Engineer: The target is an RNA pyrophosphohydrolase from Chlamydiota: MPKHLKQAVSGIIFCSEKKKVLLIKRRDIPVWVLPGGGVEAQESPEEAVVREVYEETGLSVQIVRKVAEYLPVNKLTQLTHLFECSVVQGNLQTGMETKEIHFFLSSNLPLLPPPYLSWIQDTLSHQKWVIRKKIEGVSYPVLFKLLCLHPILVIRYLLTKMGIHINT
The starting design is a 65-residue minibinder: SRAFDPLTVALMYFVVEVERLERQIRRVRRSGNPSDEERRELRRSIRRVLRAFDRLIAALARELQ

Backbone model:
Amino acid sequence: MPKHLKQAVSGIIFCSEKKKVLLIKRRDIPVWVLPGGGVEAQESPEEAVVREVYEETGLSVQIVRKVAEYLPVNKLTQLTHLFECSVVQGNLQTGMETKEIHFFLSSNLPLLPPPYLSWIQDTLSHQKWVIRKKIEGVSYPVLFKLLCLHPILVIRYLLTKMGIHINT
Amino acid sequence: SRAFDPLTVALMYFVVEVERLERQIRRVRRSGNPSDEERRELRRSIRRVLRAFDRLIAALARELQ
């Protein structure tokens, strides 16, 4: 039986009449993502998303609606509950795991790893039902394919790291 | 805890940067004679891919410790 510890949550927090979306830059790998994290023991997904957003951003939020349940497709992914949230109170404050926090225009987002762009798009579609579909774009085979097709990028990177600058 | 571990995030971010570069290269090859601005944009995209790969290697190194 799956444990509730194998579940995760993400929160989409809007401001400016849903024109801007809150993203965090992770401290461990400095890439922009949605706030979120794992569901803990004796905690509902709803409780988890409020807790994770507070821990990562300093904002107290309330749930507006559940947007989706995204199904795992491999060992890299977990069942993930997506919630649309609104700010109740608080000021942006980075935590131990958060390097940066910003509201970005939904029309001008930074590059996001899959599946986050798809999840923002699902929320902006304003569907009345909870979406239930497989997590998109997260797999190791895609990386191996790209590395096999583009060995020149790997070689160029290694040369740069050894102090050999191409196009200096 | 996090929804995706740092290695997974680094891998998937690298993938989308490479895919974006591939599309840009195809556009430039179709035009046949890229402008100076198109050349600068291509160089910026290559640098972004290399930084994404550096982050990926760093994440992998942390997993092996």
How does it sit?

Analyst: Every structure and binding effect discussed here is computed, not measured. The binder has an N-terminal loop and two helices. In the loop, Arg2 pairs with the target's Asp28 and Glu97, and Phe4 nestles against the target's Pro115, Tyr116 and Trp119. The first helix runs along target residues Ile29, Val31, Leu111, Pro114 and Leu146, while the second reaches the target's Pro30, Leu143 and Tyr157.

Engineer: What happens with histidine in place of the binder's Val16 and serine in place of its Arg55?

Analyst: The mutant ranks worse and cannot be placed reliably on the target. Val16 lies against the target's Leu111 and Pro114, and Arg55 hydrogen-bonds to the backbone of target Pro30. Histidine may be too polar for that patch, or serine too short to reach.

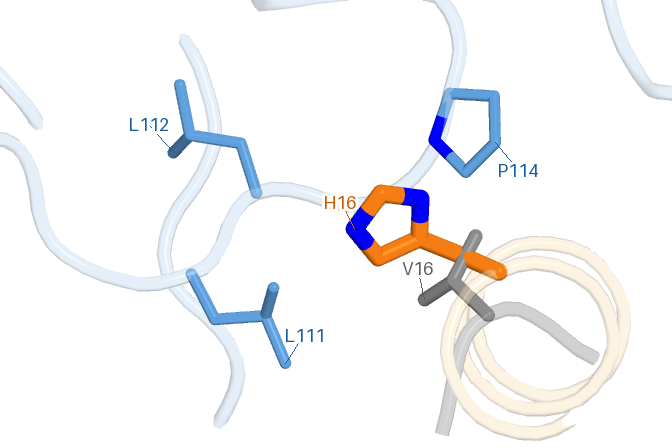
Histidine replaces Val16 near target Leu111, Leu112 and Pro114, with the old side chain gray, the new orange and target residues blue. In every panel, a dashed line is a polar contact in that particular model; the text follows the consensus of the predictions, so the two can differ.

Engineer: And glutamine in place of Arg2, with methionine in place of Phe14?

Analyst: Binding is predicted to weaken, again without a dependable pose. Glutamine cannot make Arg2's salt bridges, and methionine lacks the flat ring that Phe14 rests on the target's Leu143. Either loss could matter.

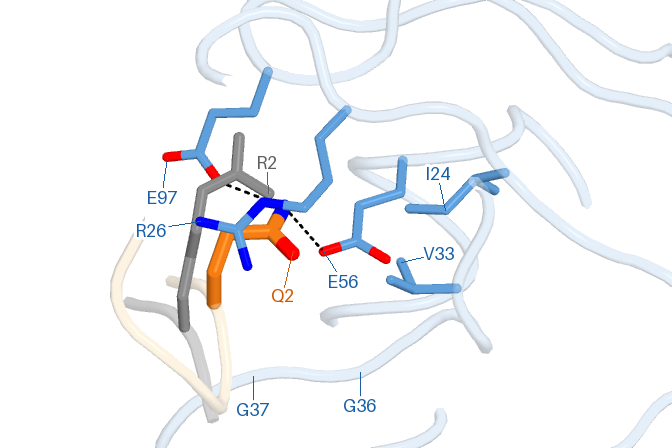
Glutamine replaces Arg2 near target Arg26 and Glu97.

Engineer: What about histidine in place of Pro6 and tyrosine in place of Glu22?

Analyst: This mutant is inferior by the score, and its placement is uncertain. Pro6 starts the first helix against the target's Asp28 and Ile29, while Glu22 hydrogen-bonds to target His150. Bulkier rings may fit these spots poorly. The starting design remains the current lead.

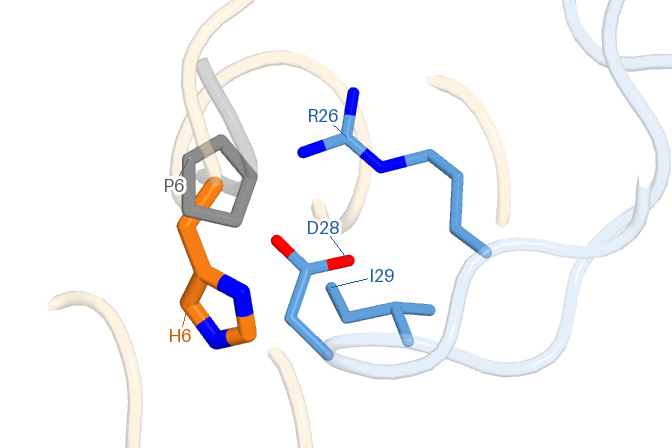
Histidine replaces Pro6 near target Arg26, Asp28 and Ile29.

Engineer: Take glutamate in place of Val9 and alanine in place of the binder's Arg26.

Analyst: It is expected to be a much stronger binder and becomes the current lead. Position 9 trades nonpolar contact with the target's Ile29 and Val31 for a salt bridge to the target's Arg26. Binder position 26 has no lasting target contact before or after. The loop also shifts, with Ser1 hydrogen-bonding to target Glu52. The new charge pair is a plausible cause, though neither substitution appears alone.

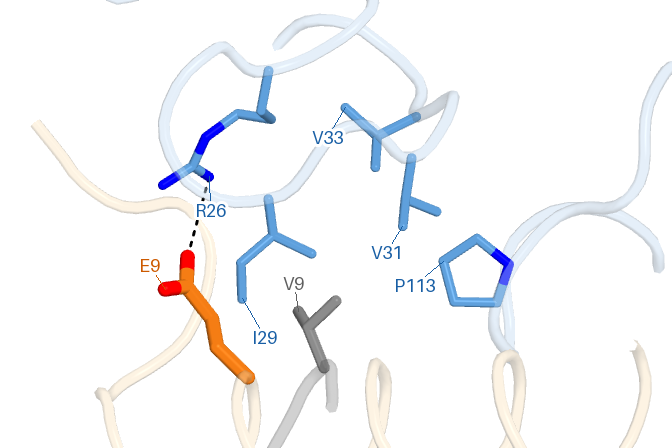
Glutamate replaces Val9 near target Arg26, Ile29 and Val31.

Engineer: On that design, what do leucine in place of Ala3 and glutamine in place of Met12 do?

Analyst: They are predicted to strengthen binding, and both carry forward in the current lead. Ala3 touches only the target's Gly37, whereas leucine reaches the rings of target Tyr116 and Trp119. Gln12 gives up methionine's contacts with the target's Tyr116 and Val138, stays against target Pro113 and hydrogen-bonds to the backbone of target Pro114. Better nonpolar burial and the new bond may both contribute.

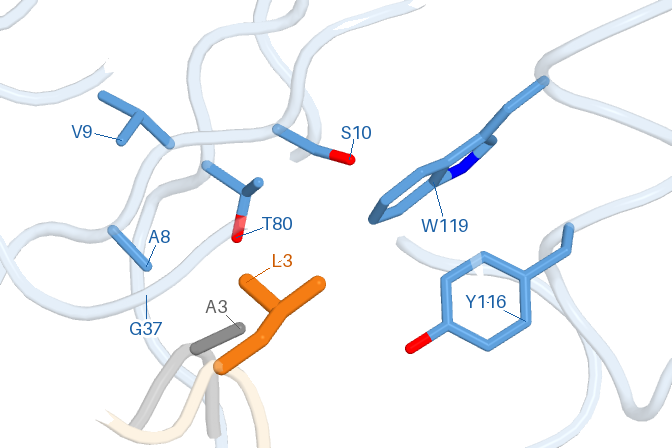
Leucine replaces Ala3 near target Gly37, Tyr116 and Trp119.

Engineer: How about histidine in place of Arg2 and isoleucine in place of Val15?

Analyst: The pair is predicted to be neutral, so it is not kept. His2 loses the salt bridge to the target's Asp28, but also removes a positive charge from beside target Arg26. Ile15 retains contact with the target's Pro114 and extends to its Leu146. These effects may cancel.

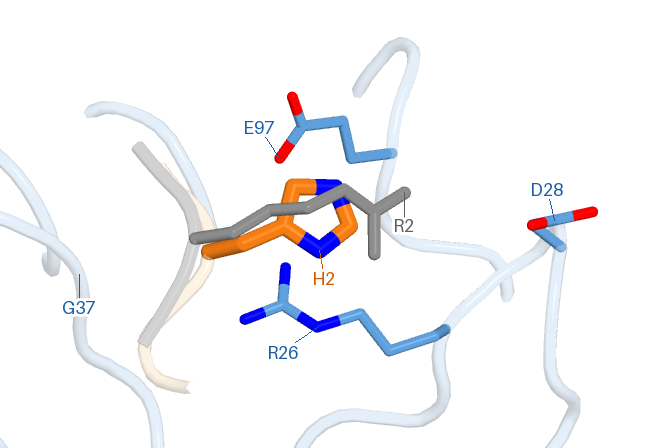
Histidine replaces Arg2 near target Arg26, Asp28 and Glu97.

Engineer: Consider tyrosine in place of Phe4 and glycine in place of Glu9.

Analyst: That ranks far worse. Phe4 is enclosed by the target's Thr77, Pro115, Tyr116, Trp119 and Ile135, while tyrosine only grazes the area, perhaps because its hydroxyl does not fit. Gly9 merely brushes target Ile29 and may loosen the helix. In the current lead, Glu9 sits near the target's like-charged Asp28 without its earlier salt bridge, so losing that bond is not the explanation.

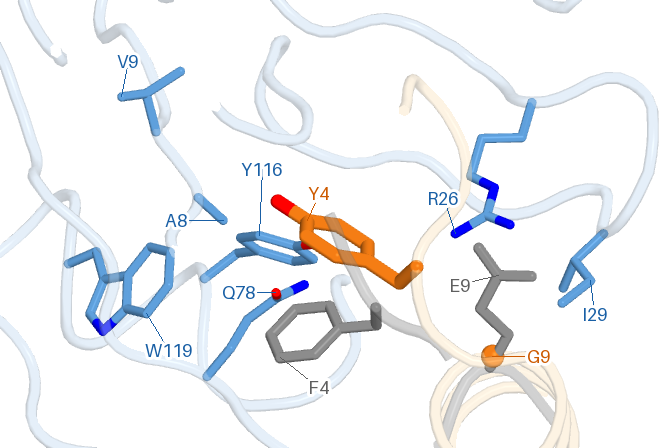
Tyrosine replaces Phe4 and glycine replaces Glu9 near target Arg26, Ile29, Tyr116 and Trp119.

Engineer: What of phenylalanine in place of Arg20 and isoleucine in place of Phe53?

Analyst: These are predicted to be deleterious. Position 20 meets the target's Leu111 either way. Phe53 fits among the target's Leu147, Leu153 and Val154, but isoleucine touches its Tyr157 instead, and the binder's Phe14 slips off target His150 and Leu153. The smaller side chain probably fills this nonpolar patch less well.

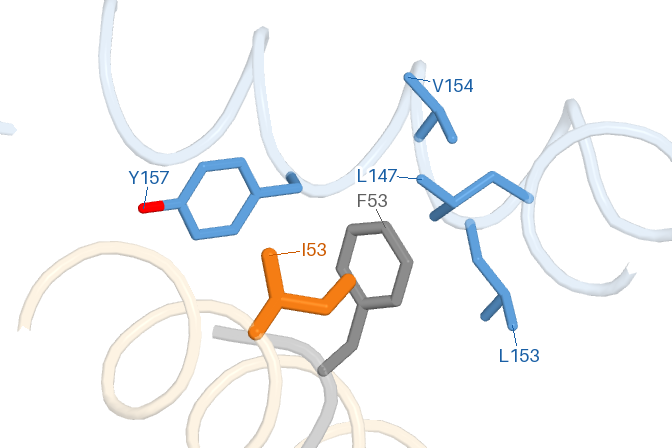
Isoleucine replaces Phe53 near target Leu147, Leu153, Val154 and Tyr157.

Engineer: And asparagine in place of Ser1, with threonine in place of Leu50?

Analyst: The ranking is about the same. Ser1 only skims the target, whereas Asn1 forms a backbone-to-backbone hydrogen bond with target Gly38. Thr50 keeps leucine's contact with the target's Arg156, and Phe4 loses touch with target Thr77. The small gain and loss may balance.

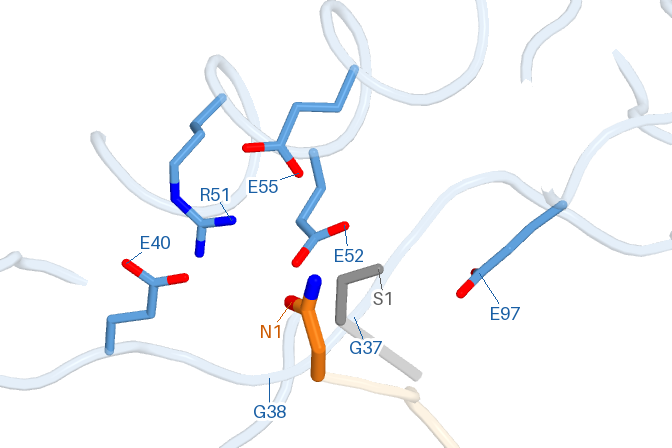
Asparagine replaces Ser1 near target Gly38, Glu52 and Glu55.

Engineer: Suppose asparagine in place of Ser1 comes with methionine in place of Arg23.

Analyst: Predicted binding is essentially unchanged. The bond to target Gly38 returns, and Phe4 again leaves target Thr77. Methionine lies against the target's Leu111 as arginine does, suggesting that the contact needs no charge.

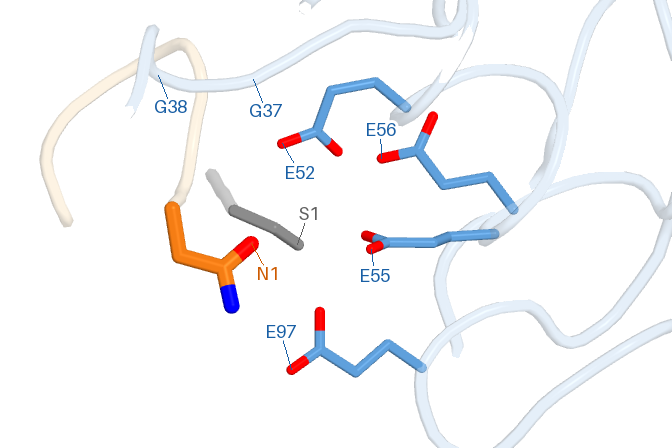
Asparagine replaces Ser1 near target Gly37, Gly38 and Glu97.

Engineer: How does lysine in place of Arg2 fare, alongside methionine in place of Leu60?

Analyst: It is level with the current lead by the score. Lysine preserves both the salt bridge to the target's Asp28 and the like charge beside target Arg26. Met60 touches the target's Leu147 as well as its Leu143, while the binder's Leu11 loses the latter. The chemistry changes little overall.

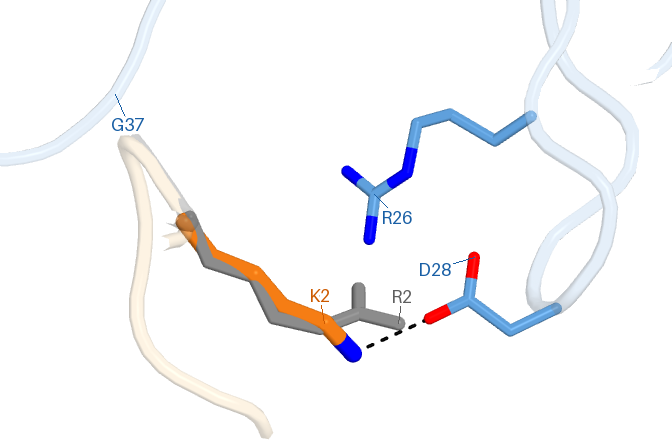
Lysine replaces Arg2 near target Arg26, Asp28 and Gly37.

Engineer: What about phenylalanine in place of Leu3 and methionine in place of Leu7?

Analyst: This is expected to be a far weaker binder. Phe3 keeps the target's Tyr116 and Trp119 and adds neighbors including target Val9, Ser10 and Thr80. Met7 keeps target Leu76 and adds target Tyr140. However, Phe4 loses the target's Trp119, and Phe14 its His150 and Leu153. The larger ring may crowd the pocket and shift the binder, so extra contacts need not mean a better fit.

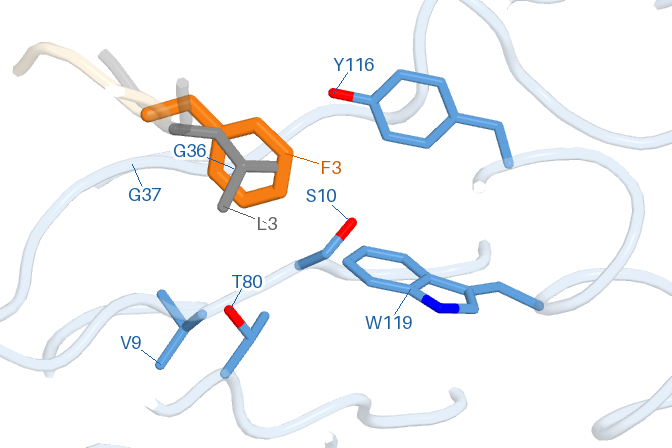
Phenylalanine replaces Leu3 near target Ser10, Thr80, Tyr116 and Trp119.

Engineer: And asparagine in place of Leu3, with glutamate in place of Arg20?

Analyst: The combination is predicted to be neutral. Asn3 leaves the aromatic rings and hydrogen-bonds to the target's Ser10 and the backbone of its Val9, apparently a fair exchange for a side chain of similar size. Glu20 hardly reaches target Leu111, which suggests that arginine's contact there is dispensable.

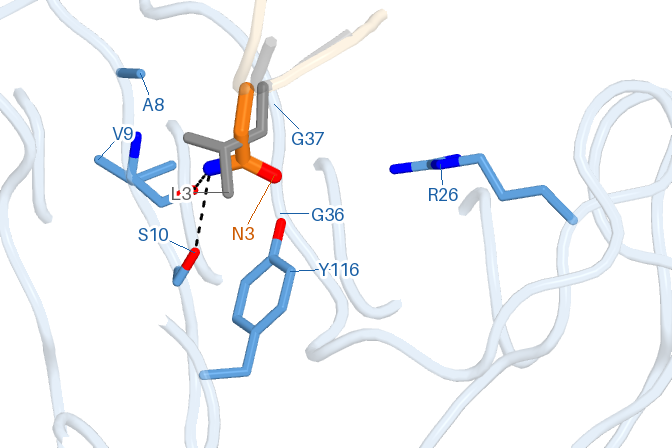
Asparagine replaces Leu3 near target Val9, Ser10 and Gly36.

Engineer: Take threonine in place of Phe14 and leucine in place of Phe53.

Analyst: The mutant is inferior by the score. Thr14 trades the target's Leu146, His150 and Leu153 for its Leu147. Leu53 leaves its nonpolar patch for target Tyr157, just as isoleucine does. The binder's Asp54 also loses its salt bridge to target Arg156. Removing both rings seems to unsettle this end of the interface.

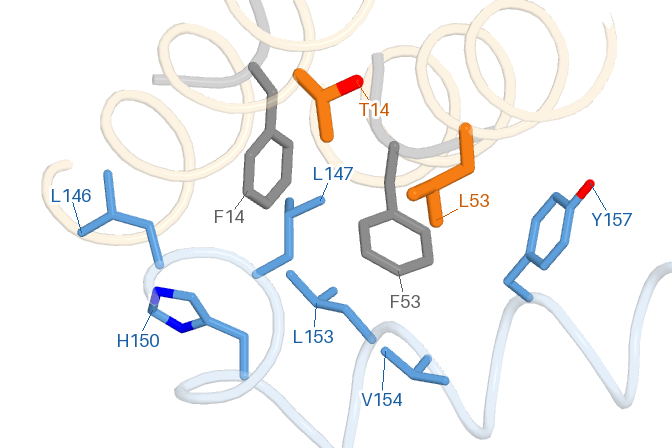
Threonine replaces Phe14 and leucine replaces Phe53 near target Leu147, His150, Leu153 and Tyr157.

Engineer: What if it is tyrosine in place of Phe14, with isoleucine in place of Val15?

Analyst: It ranks about even with the current lead. Tyr14 keeps the ring's contacts and adds a hydrogen bond to the target's His150, while Ile15 again reaches target Leu146. Arg55 loses touch with target Ile29. The hydroxyl appears tolerated, though the additions bring no clear predicted gain.

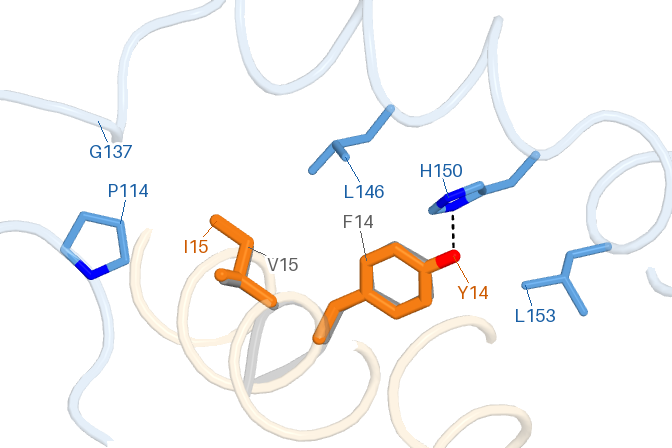
Tyrosine replaces Phe14 and isoleucine replaces Val15 near target Pro114, Leu146 and His150.

Engineer: How about tryptophan in place of Tyr13 and lysine in place of Glu63?

Analyst: Little change in binding is predicted. Tryptophan covers the target's Ile29, Pro30 and Val31 as tyrosine does, so either ring seems to serve. Lys63 nearly loses contact with target Leu76, and Arg2's salt bridge to target Asp28 disappears, without evident cost.

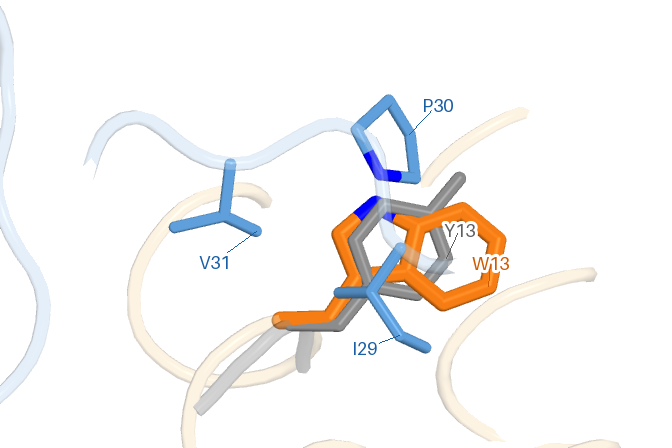
Tryptophan replaces Tyr13 near target Ile29, Pro30 and Val31.

Engineer: And tyrosine in place of Phe4, with glutamate in place of Leu56?

Analyst: That is predicted to weaken binding sharply, and no trustworthy pose emerges. Glutamate brings a charge to a position where leucine meets the target's nonpolar Leu143. Both mutants with Tyr4 fall steeply, which casts suspicion on the hydroxyl, but each has another potentially damaging substitution.

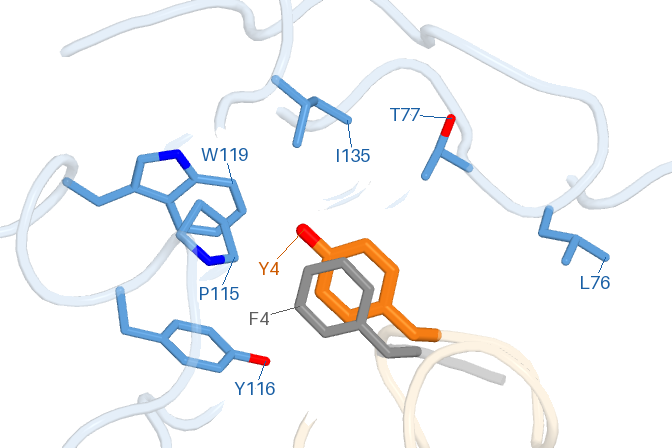
Tyrosine replaces Phe4 near target Pro115, Tyr116, Trp119 and Ile135.

Engineer: Which design is best overall?

Analyst: The current lead, carrying Leu3, Glu9, Gln12 and Ala26. It ranks far better than the start, and its interface is predicted with confidence.
Its sequence is: SRLFDPLTEALQYFVVEVERLERQIARVRRSGNPSDEERRELRRSIRRVLRAFDRLIAALARELQ

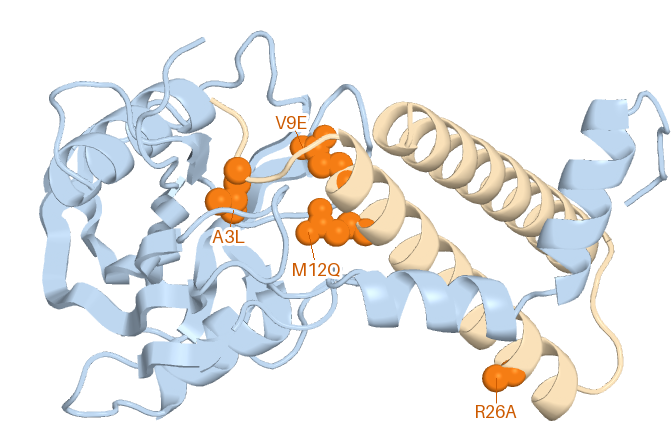
The final complex shows the target in pale blue, the binder in pale orange and side chains that differ from the start as orange spheres.

Engineer: What does this target want from a binder?

Analyst: With substitutions always paired, individual preferences are inferences. The predictions favor phenylalanine at binder position 4, beside the target's Tyr116 and Trp119, with a medium-sized leucine or asparagine at position 3. At the other end, they favor phenylalanine or tyrosine at 14 and phenylalanine at 53, around the target's Leu153.

Between these anchors, they support a ring at 13, a nonpolar residue at 56 and glutamine at 12 bonding to the target's backbone. Glu9 and Ala26 arrive together with the large predicted gain, although the final contacts do not explain it. Positions 1, 23, 50, 60 and 63 appear more forgiving.

The predictions argue against a bulky ring at 3, tyrosine at 4, glycine at 9, a charge at 56, and giving up the rings at 14 and 53.